Antibody variants against a bacterial PRC-barrel protein

How does an antibody grip a surface where greasy side chains lie among exposed backbone, small polar groups and acids? It has to cover the hydrocarbon while giving a hydrogen-bond partner to each polar group it shields from water. That is the problem posed by this site, made mostly of strands and loops, on a bacterial PRC-barrel domain-containing protein.

Target sequence: MITEMILLGSTLLNAPVMSIQTGGELARTSTAIIDPSNLSVIAYAVTGPLVHHSNQLIRVADVRELSSIGLIIDSSDEFVIPEDIIKLQSIYELHFDILGMPVIDQKKKKLGKVIDYTVETGGFVVQQLTVKRPLLRSLNDTELLIHRSQIVEINNHEIVVHSEVSVPEPKRHEVSGSYVNPFRGSAKPAPESVNQSNR

Starting antibody Fv: VH: EVQLVQSGAEVKKPGSSVKVSCKASGGSFRNSAISWVRQAPGQGLEWMGAIMLIVLAANYAQKFQGRVTITADESTSTAYMELSSLRSEDTAVYYCARNNIISNYFQYWGQGTLVTVSS VL: NFMLTQPHSVSESPGKTVTISCTRSSGSIRNQYVQWYQQRPGSAPTTVIYENNKRYSGVPDRFSGSIDSSSNSASLTISGLKTEDEADYYCQSPDDSGTYIIFGGGTKLTVL

Computed backbone of the complex, before any changes:
């Protein structure tokens, strides 16, 4: 059983994949294969000098242990290609890449683009998205944390979240006898993310 | 610096067992694998098996399956190899060797332990 | 599994070049990295070459490793041969799944 942790998705990319049998490195992860219907990581693509097929994957179900040094599997016999497993093939062919996806609210307000996410490693479930906000909206608060429970829909073009994460523009003349202070926080505190780099 | 220090030479009777220790110092014990490699007099190197320390899972070469047991104790940073039902052809120098997980080679070797099996 | 076959012995004069072969019996030599170890009498092996052609720290650049797909073999080449190079040399590779470790039979290098 893998120890439950919250890790950045980026920490699990370019991570060593090791044989439990010898302790040697078999490959490195390159791309997370995420099912957009439930935000579960189901597999990682693998690369390396000894990986000769461009679409070889490891399934997260075959990971015996996850540690700070990487992912441990039984052997390279666990490498699969998507064509051999119907469920994996169907998700792989979506070509879903959560990184760089636009995020909007239900009122179609643009909130930014996904730059990272957190993964709960007990089930490899995406918990929070890190969204880089447009620079024109705030110079001092460039990131928004969006918990999975705030997501309404994921389609081929964007991630739609509940409108309560957006902030309407304040009316200017409503400032009584003073100037507008544009430096008020642009985002309410999102659920706190677990940061791996706190070591 | 990483060092692997093995237990001393042993003389054993046929049919008995031997347990060789390999104490690691320096580096991260948990983030490595320990292999056992033997060398009979005048012969080449022969891999016996390994233990992946983060999961404490052992794997054995088919030739030794059923006779060899490889274990480790994280609290003492020590790996062990036990070979049972000893025969005269098990007379050899037994090495422990440590994999660097990023590299697929034995970077560190113990000094070797001579096990002599004679009546 | 496969075998790694090395010549039993090679010899050459100081200053010359020697090449020690390591031929894989089945499956491609390129499927896994090949390592080379040096062992002097009475001592544990030490790493010379790892990952086909990378020199371990402190190994002189006159030692080199290479892979030849057409002969399905790896080679250790020692140029400018010195008497201190006299030793046994072993190639090593995992099997294709990364389950087992396979050593070559070893080559005794004599420097005459």
């Amino acid at each position: 059983m893998i120890t439950e942790m919250i890790l950045l998705g980026s920490t699990l990319l370019n991570a060593p994949v090791m044989s439990i049998q010898t302790g040697g490195e078999l490959a490195r992860t390159s791309t997370a294969i995420i099912d957009p219907s439930n935000l579960s990581v189901i597999a990682y693509a693998v690369t390396g000098p000894l990986v000769h097929h461009s679409n070889q994957l490891i399934r997260v179900a075959d990971v015996r242990e996850l540690s700070s040094i990487g992912l441990i599997i039984d052997s390279s016999d666990e490498f699969v290609i998507p064509e051999d497993i119907i469920k994996l093939q169907s998700i792989y062919e979506l070509h879903f890449d959560i990184l760089g996806m636009p995020v909007i609210d239900q009122k179609k307000k643009k909130l930014g683009k996904v730059i990272d996410y957190t993964v709960e490693t007990g089930g490899f479930v995406v918990q929070q998205l890190t969204v880089k906000r447009p620079l024109l909206r705030s110079l001092n608060d460039t990131e928004l944390l969006i918990h999975r429970s705030q997501i309404v829909e994921i389609n081929n073009h964007e991630i739609v979240v509940h409108s309560e994460v957006s902030v309407p523009e304040p009316k200017r003349h409503e400032v009584s006898g003073s100037y507008v202070n544009p430096f008020r926080g642009s985002a309410k505190p999102a659920p706190e993310s677990v940061n791996q780099s706190n070591r | 610096e990483v060092q692997l220090v093995q237990s001393g030479a042993e003389v054993k009777k046929p049919g008995s067992s031997v347990k060789v220790s390999c104490k690691a110092s320096g580096g991260s014990f948990r983030n490595s694998a320990i292999s056992w490699v033997r060398q009979a007099p005048g012969q080449g190197l022969e891999w016996m098996g390994a233990i992946m320390l983060i999961v404490l899972a052992a794997n054995y070469a088919q030739k030794f399956q059923g006779r060899v047991t490889i274990t480790a104790d994280e609290s003492t940073s020590t790996a062990y190899m036990e070979l049972s039902s000893l025969r005269s052809e098990d007379t050899a120098v037994y090495y422990c060797a440590r994999n660097n997980i990023i590299s697929n080679y034995f970077q560190y070797w113990g000094q070797g332990t001579l096990v002599t099996v004679s009546s | 599994n496969f075998m790694l076959t090395q010549p039993h012995s090679v010899s050459e004069s100081p200053g010359k070049t020697v090449t020690i072969s390591c031929t894989r019996s089945s499956g491609s030599i390129r499927n896994q990295y090949v390592q080379w170890y040096q062992q002097r009498p009475g001592s544990a092996p030490t790493t010379v070459i790892y990952e086909n052609n990378k020199r371990y720290s402190g190994v002189p650049d006159r030692f080199s490793g290479s892979i030849d797909s057409s002969s399905n073999s790896a080679s250790l080449t020692i140029s400018g041969l010195k008497t201190e190079d006299e030793a046994d040399y072993y190639c090593q590779s995992p099997d294709d799944s990364g389950t087992y470790i396979i050593f070559g039979g070893g080559t005794k290098l004599t420097v005459l």

All structures and outcomes here are model predictions, and none comes from an experiment. Binder residues are marked VH or VL, and numbering is sequential along each chain. Each mutant is built on the best design so far and compared with it.

1. In the starting design, VH M52 in CDR-H2 nestles against target M18, I20, G23 and I72. In CDR-H3, VH I101 touches target M18 and I69, while VH N104 lies against target G24 and hydrogen-bonds to the E25 backbone. How's binding affected by VH M52I, I101L and N104H?

Prediction: Very negatively, and the mutant is set aside. It cannot be placed reliably on the target, so no contacts reveal which substitution is responsible.

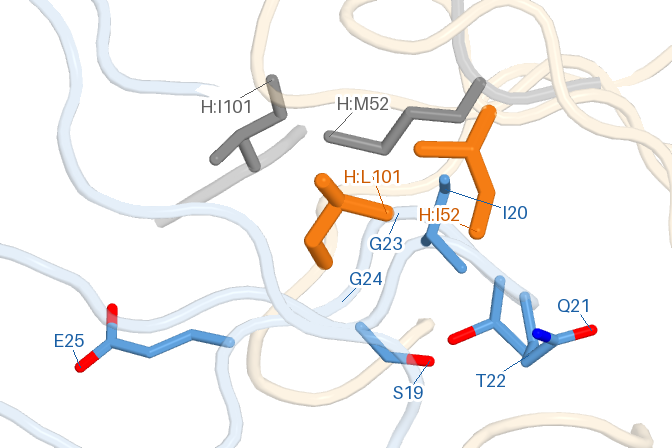
VH I101L and M52I are overlaid on the earlier pose near target I20, G23 and E25, with old side chains gray, new ones orange and target residues blue. In every panel, a dashed line is a polar contact in that particular model; the text follows the consensus of the predictions, so the two can differ.

2. VH I102 in CDR-H3 only grazes target E25 and R28, whereas VH M52 covers the patch around target I20 and VH N104 holds the target E25 backbone. If you tried VH M52Y, I102N and N104Q, what outcome for binding would you anticipate?

Prediction: A steep decline, with no dependable bound structure. Tyrosine may crowd the patch, or the longer glutamine may overshoot its backbone partner.

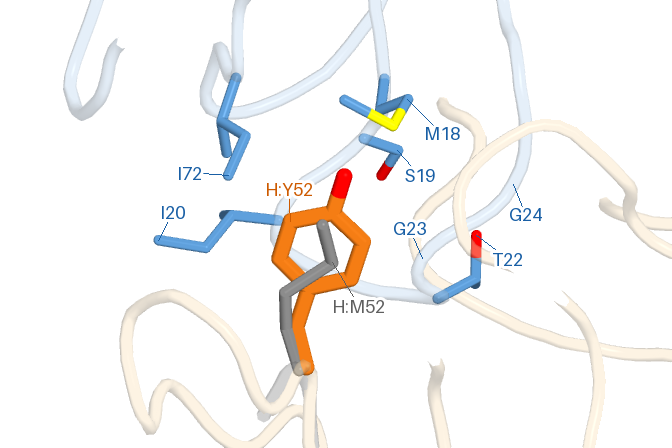
VH M52Y is overlaid on the earlier pose beside target M18, I20, G23 and I72.

3. VH N31 in CDR-H1 touches target I69, VH V55 in CDR-H2 meets target I20 and E65, and VL I101 in CDR-L3 rests on target T22. Do VH N31D, VH V55D and VL I101V improve complementarity at the interface?

Prediction: No, modelled binding worsens greatly, and the antibody's placement becomes uncertain. One plausible cause is the acid at VH 55, which would face both a hydrophobic side chain and a like charge.

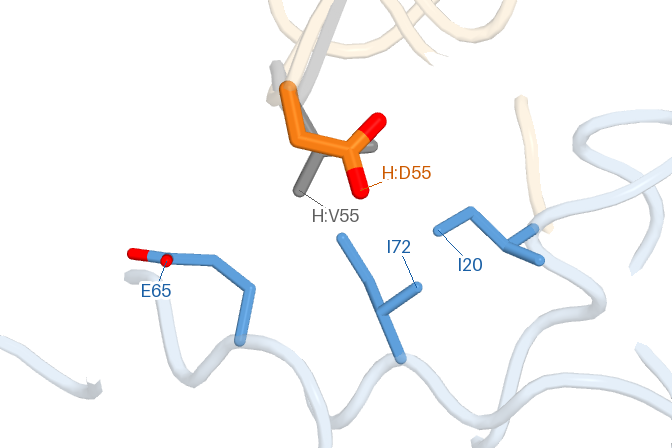
VH V55D is shown on the earlier pose with target I20, E65 and I72.

4. VH N104 contacts target G24 and the E25 backbone. How's binding affected by VH N104G alone?

Prediction: Very negatively, leaving no trustworthy complex. Glycine removes the side-chain amide and frees the backbone, so it probably costs a hydrogen bond, the shape of CDR-H3, or both. Losing this asparagine could also contribute to the results for mutants 1 and 2.

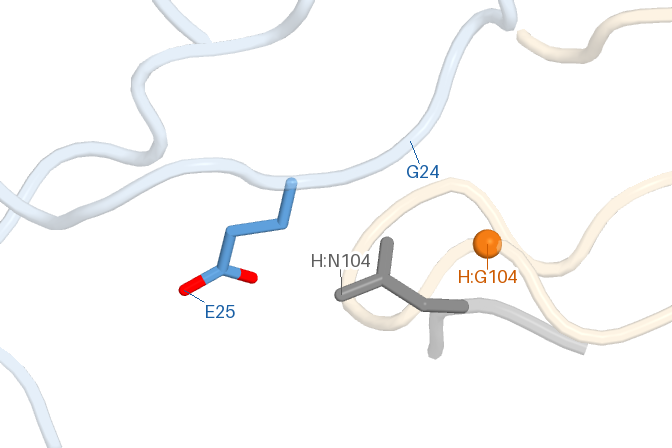
VH N104G is shown on the earlier pose with target G24 and E25.

5. VH I101 sits against target M18 and I69, and the backbone of VL D96 in CDR-L3 hydrogen-bonds to target S76. What would you anticipate from VH I101F with VL D96G?

Prediction: A large decline, without a clear docking arrangement. The ring may be too bulky for its space. Glycine can still make a backbone bond, but it might loosen the loop that presents it.

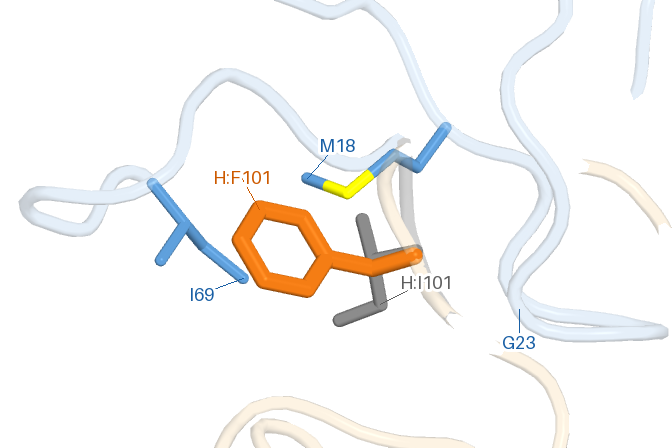
VH I101F is overlaid on the earlier pose near target M18, G23 and I69.

6. VH A57 in CDR-H2 touches target I20, VH I102 skims target E25 and R28, and VL S97 in CDR-L3 hydrogen-bonds to target S76. Do VH A57I, VH I102S and VL S97Q improve complementarity?

Prediction: Yes, computed binding improves, and all three are carried forward. VH I57 keeps the contact with target I20. VH S102 settles against target P16 and M18 and bonds backbone to backbone with G23, while VH M52 loses target M18. VL Q97 retains only the backbone-to-backbone bond with target S76. The small serine may let CDR-H3 approach more closely, and isoleucine may cover target I20 better, but neither effect is isolated.

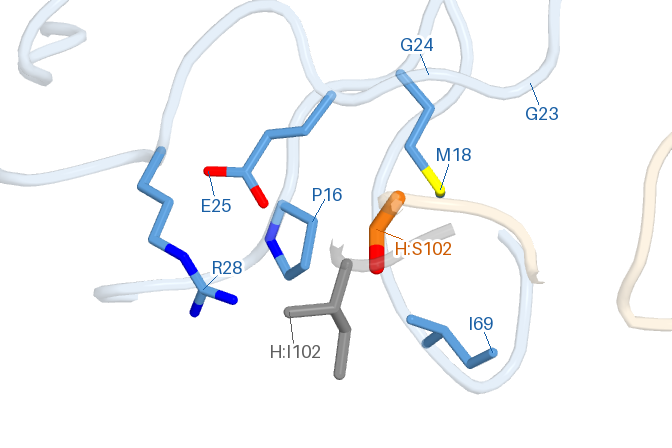
VH I102S is shown with target P16, M18, G23, E25 and R28.

7. VH I101 still lies against target M18 and I69. How's binding affected by VH I101L alone?

Prediction: Positively, and leucine joins the best design so far. It now contacts target G23, while VH N59 in CDR-H2 loses its hydrogen bond to target Q21. These contacts do not readily explain the gain, though branching farther from the backbone may ease the fit. Mutant 1 also carries this leucine, so its decline more likely involves its other substitutions.

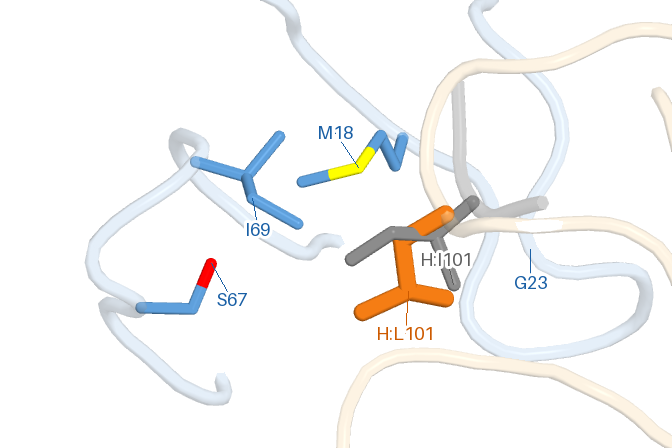
VH I101L is shown with target M18, G23, S67 and I69.

8. In CDR-H3, VH N99 hydrogen-bonds to the target T22 backbone, and VH N100 just brushes target G23. If you tried VH N99D and N100D, what would you expect?

Prediction: A sharp decline, with no credible bound arrangement. Aspartate resembles asparagine in shape, but its side chain cannot donate a hydrogen bond. The link to target T22 may therefore break, and adjacent acids could be costly to bury.

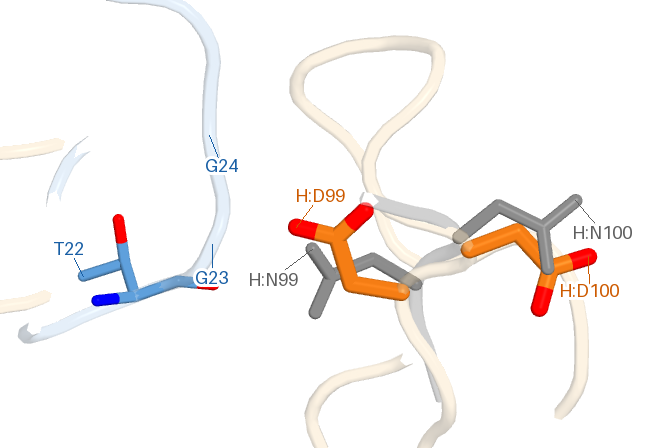
VH N99D and N100D are overlaid on the earlier pose near target T22, G23 and G24.

9. Does VH N99K, which replaces only that partner of the target T22 backbone, improve complementarity?

Prediction: No, binding is expected to be far worse. Lysine makes only glancing contact with target T22, G23 and G24, and the asparagine's bond is gone, although VL G98 gains a backbone bond to target T22. The position seems to need a short, neutral amide.

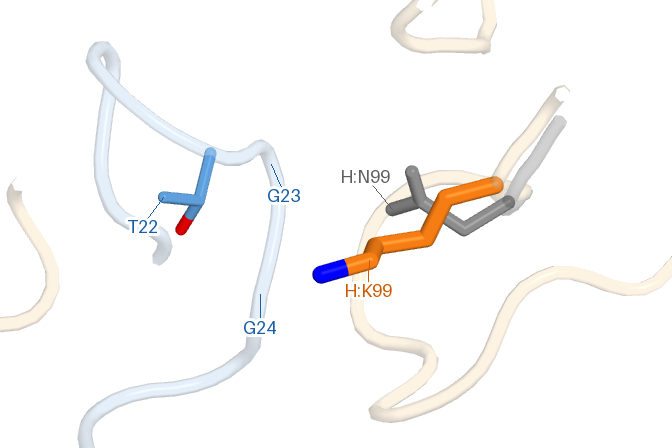
VH N99K is shown with target T22, G23 and G24.

10. VH M52 now touches target I20, G23 and I72. VL R30 in CDR-L1 grazes target P49, L50 and H52, and VL G98 in CDR-L3 makes a backbone bond to target S19. How's binding affected by VH M52W, VL R30N and VL G98L?

Prediction: Very negatively, with no reliable placement. Tryptophan and leucine both add bulk where the antibody lies close to the target, so either could obstruct docking.

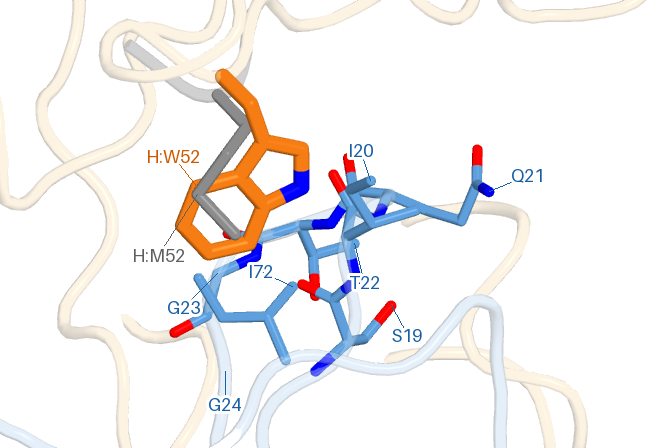
VH M52W is shown on the earlier pose with target I20, G23 and I72.

11. VH I54 in CDR-H2 rests on target E65 and S67, VL N31 in CDR-L1 hydrogen-bonds to target H52, and VL T99 in CDR-L3 touches target Q21. What would you anticipate from VH I54L, VL N31D and VL T99S?

Prediction: Essentially no change, so none is kept. VH L54 only skims target S67 and I72, both VL replacements retain their partners, and VH N59 regains its bond to target Q21. Small losses and gains may cancel.

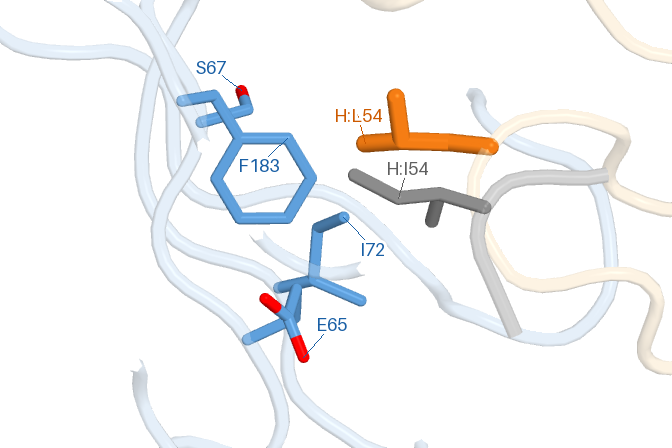
VH I54L is shown with target E65, S67 and I72.

12. VH N100 has slight contact with target G23, and the VL G98 backbone bonds to target S19. Do VH N100H and VL G98S improve complementarity?

Prediction: No, modelled binding worsens greatly. VH H100 still only brushes target G23, and VL S98 makes backbone bonds to target S19 and T22. However, the antibody shifts, and VH S102 loses its hold on target P16, M18 and G23. Extra bulk at either position may lever CDR-H3 away.

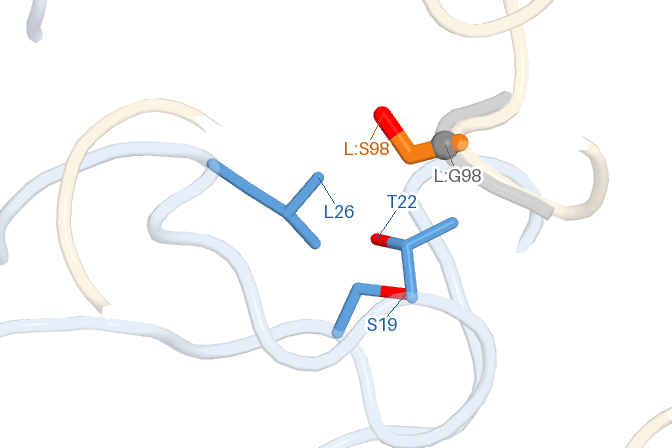
VL G98S is shown near target S19, T22 and L26, with the old binder laid onto the new pose.

13. VH M52 covers target I20, G23 and I72, VH I57 also meets target I20, and VL Y33 in CDR-L1 lies on target P49 and L50. How's binding affected by VH M52F, VH I57L and VL Y33R?

Prediction: Negatively. VH F52 keeps those contacts and adds target S19, VH L57 stays on target I20, and VH N104 gains contact with target G24. Yet VL R33 loses target L50, and VH S102 loses its backbone bond to target G23. The rigid phenylalanine may disturb that bond, or arginine may suit the nonpolar patch less well than tyrosine.

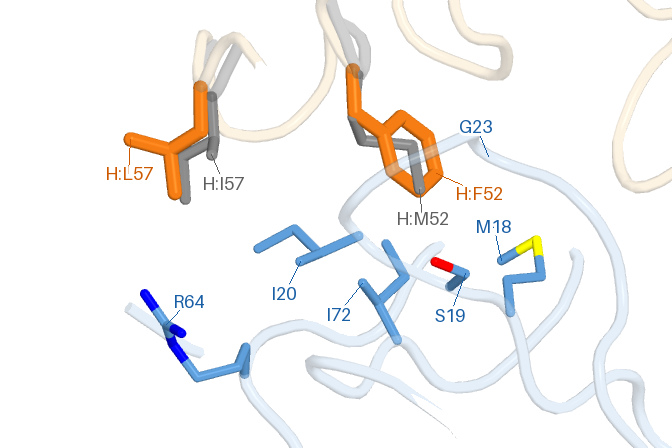
VH M52F and I57L are shown near target S19, I20, G23 and I72, with the old binder laid onto the new pose.

14. VH I57 leans on target I20. If you tried VH I57L by itself, what would you anticipate?

Prediction: Essentially no change, and isoleucine stays. Leucine touches the same residue, and VH N59 recovers its bond to target Q21. Either aliphatic shape appears to serve, which points to VH M52F, VL Y33R or both in mutant 13.

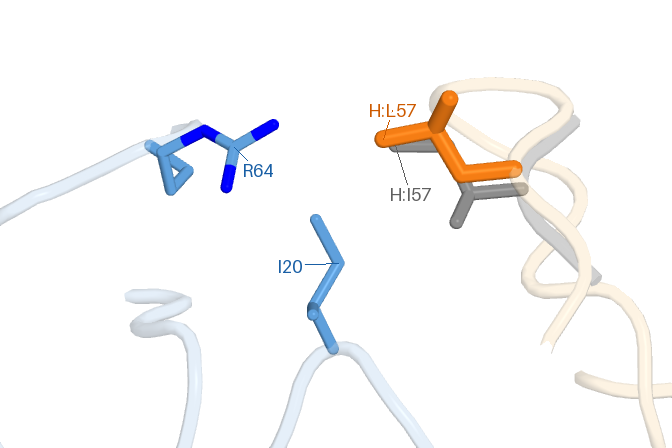
VH I57L is shown with target I20 and R64.

15. VH N100 grazes target G23, and VL Q97 bonds backbone to backbone with target S76. Do VH N100E and VL Q97S improve complementarity?

Prediction: Yes, computed binding improves, and both are kept. VL S97, the starting residue, restores a further hydrogen bond to target S76, while VH E100 remains marginal to target G23. The added bond is a plausible cause, though glutamate's share is unknown. An acid is evidently tolerated at VH 100, making VH N99D the stronger suspect in mutant 8.

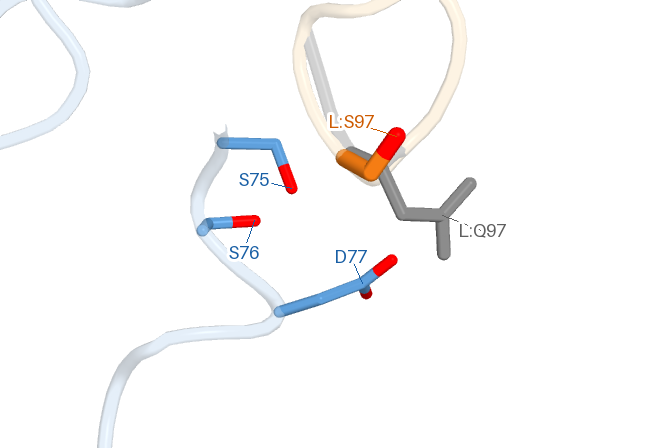
VL Q97S is shown with target S75, S76 and D77.

16. In the best design so far, VH L101 contacts target M18 and I69, while VH S102 touches target P16 and M18 and bonds to the G23 backbone. How's binding affected by VH L101Y and S102E?

Prediction: Very negatively. VH Y101 keeps only target I69, and VH E102 finds no lasting partner. The antibody shifts, with VH I54 trading target E65 for I69. A bulky ring, a charge beside hydrophobic residues, or both probably keep CDR-H3 from seating closely.

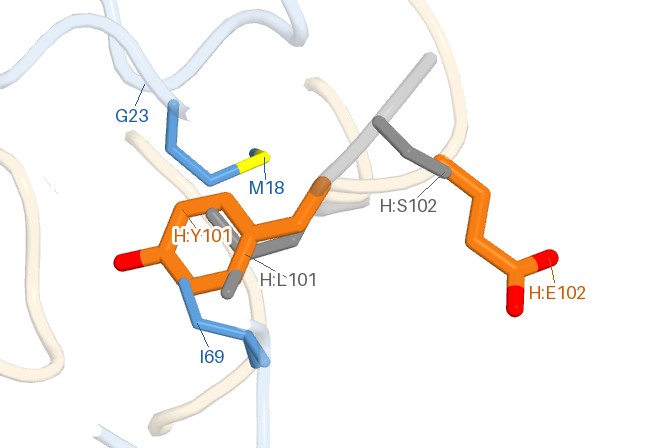
VH L101Y and S102E are shown near target M18, G23 and I69, with the old binder laid onto the new pose.

The overall best is mutant 15, which carries VH A57I, N100E, I101L and I102S with the starting VL. It is predicted to bind far better than the start, with moderate confidence in the modelled interface.

Final sequences: VH: EVQLVQSGAEVKKPGSSVKVSCKASGGSFRNSAISWVRQAPGQGLEWMGAIMLIVLIANYAQKFQGRVTITADESTSTAYMELSSLRSEDTAVYYCARNELSSNYFQYWGQGTLVTVSS VL: NFMLTQPHSVSESPGKTVTISCTRSSGSIRNQYVQWYQQRPGSAPTTVIYENNKRYSGVPDRFSGSIDSSSNSASLTISGLKTEDEADYYCQSPDDSGTYIIFGGGTKLTVL

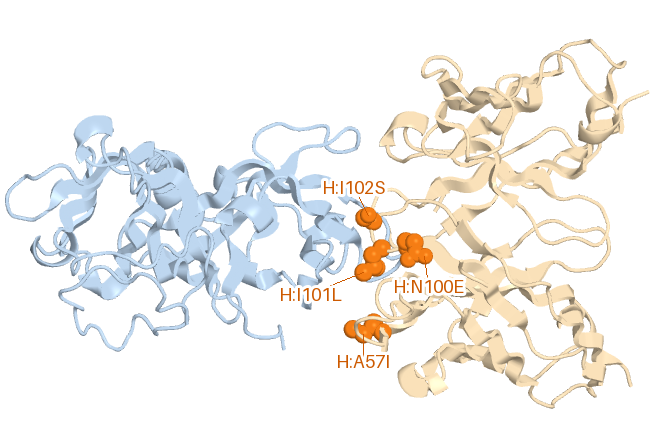
The whole final complex is shown with the target pale blue, the binder pale orange and side chains that differ from the start as orange spheres.

What does this target want from a binder? The predictions favor a CDR-H3 that hydrogen-bonds to the target backbone at T22, G23 and E25, using asparagines at VH 99 and 104 and a small residue, serine, at VH 102. Around these bonds they favor nonaromatic hydrophobic side chains: leucine at VH 101 for target M18 and I69, and methionine at VH 52, valine at VH 55 and isoleucine or leucine at VH 57 around target I20. In the favored light chain, VL Y33 covers target L50, VL S97 bonds to target S76, and VL G98 lies close against target S19 and T22.

The clearest thing to avoid is losing either asparagine, since single substitutions at both positions sharply reduce predicted binding. On weaker evidence, because they come only in combinations, the predictions also disfavor aromatic rings at VH 52 or 101, acids at VH 55 or 102, arginine at VL 33, and added bulk at VL 98.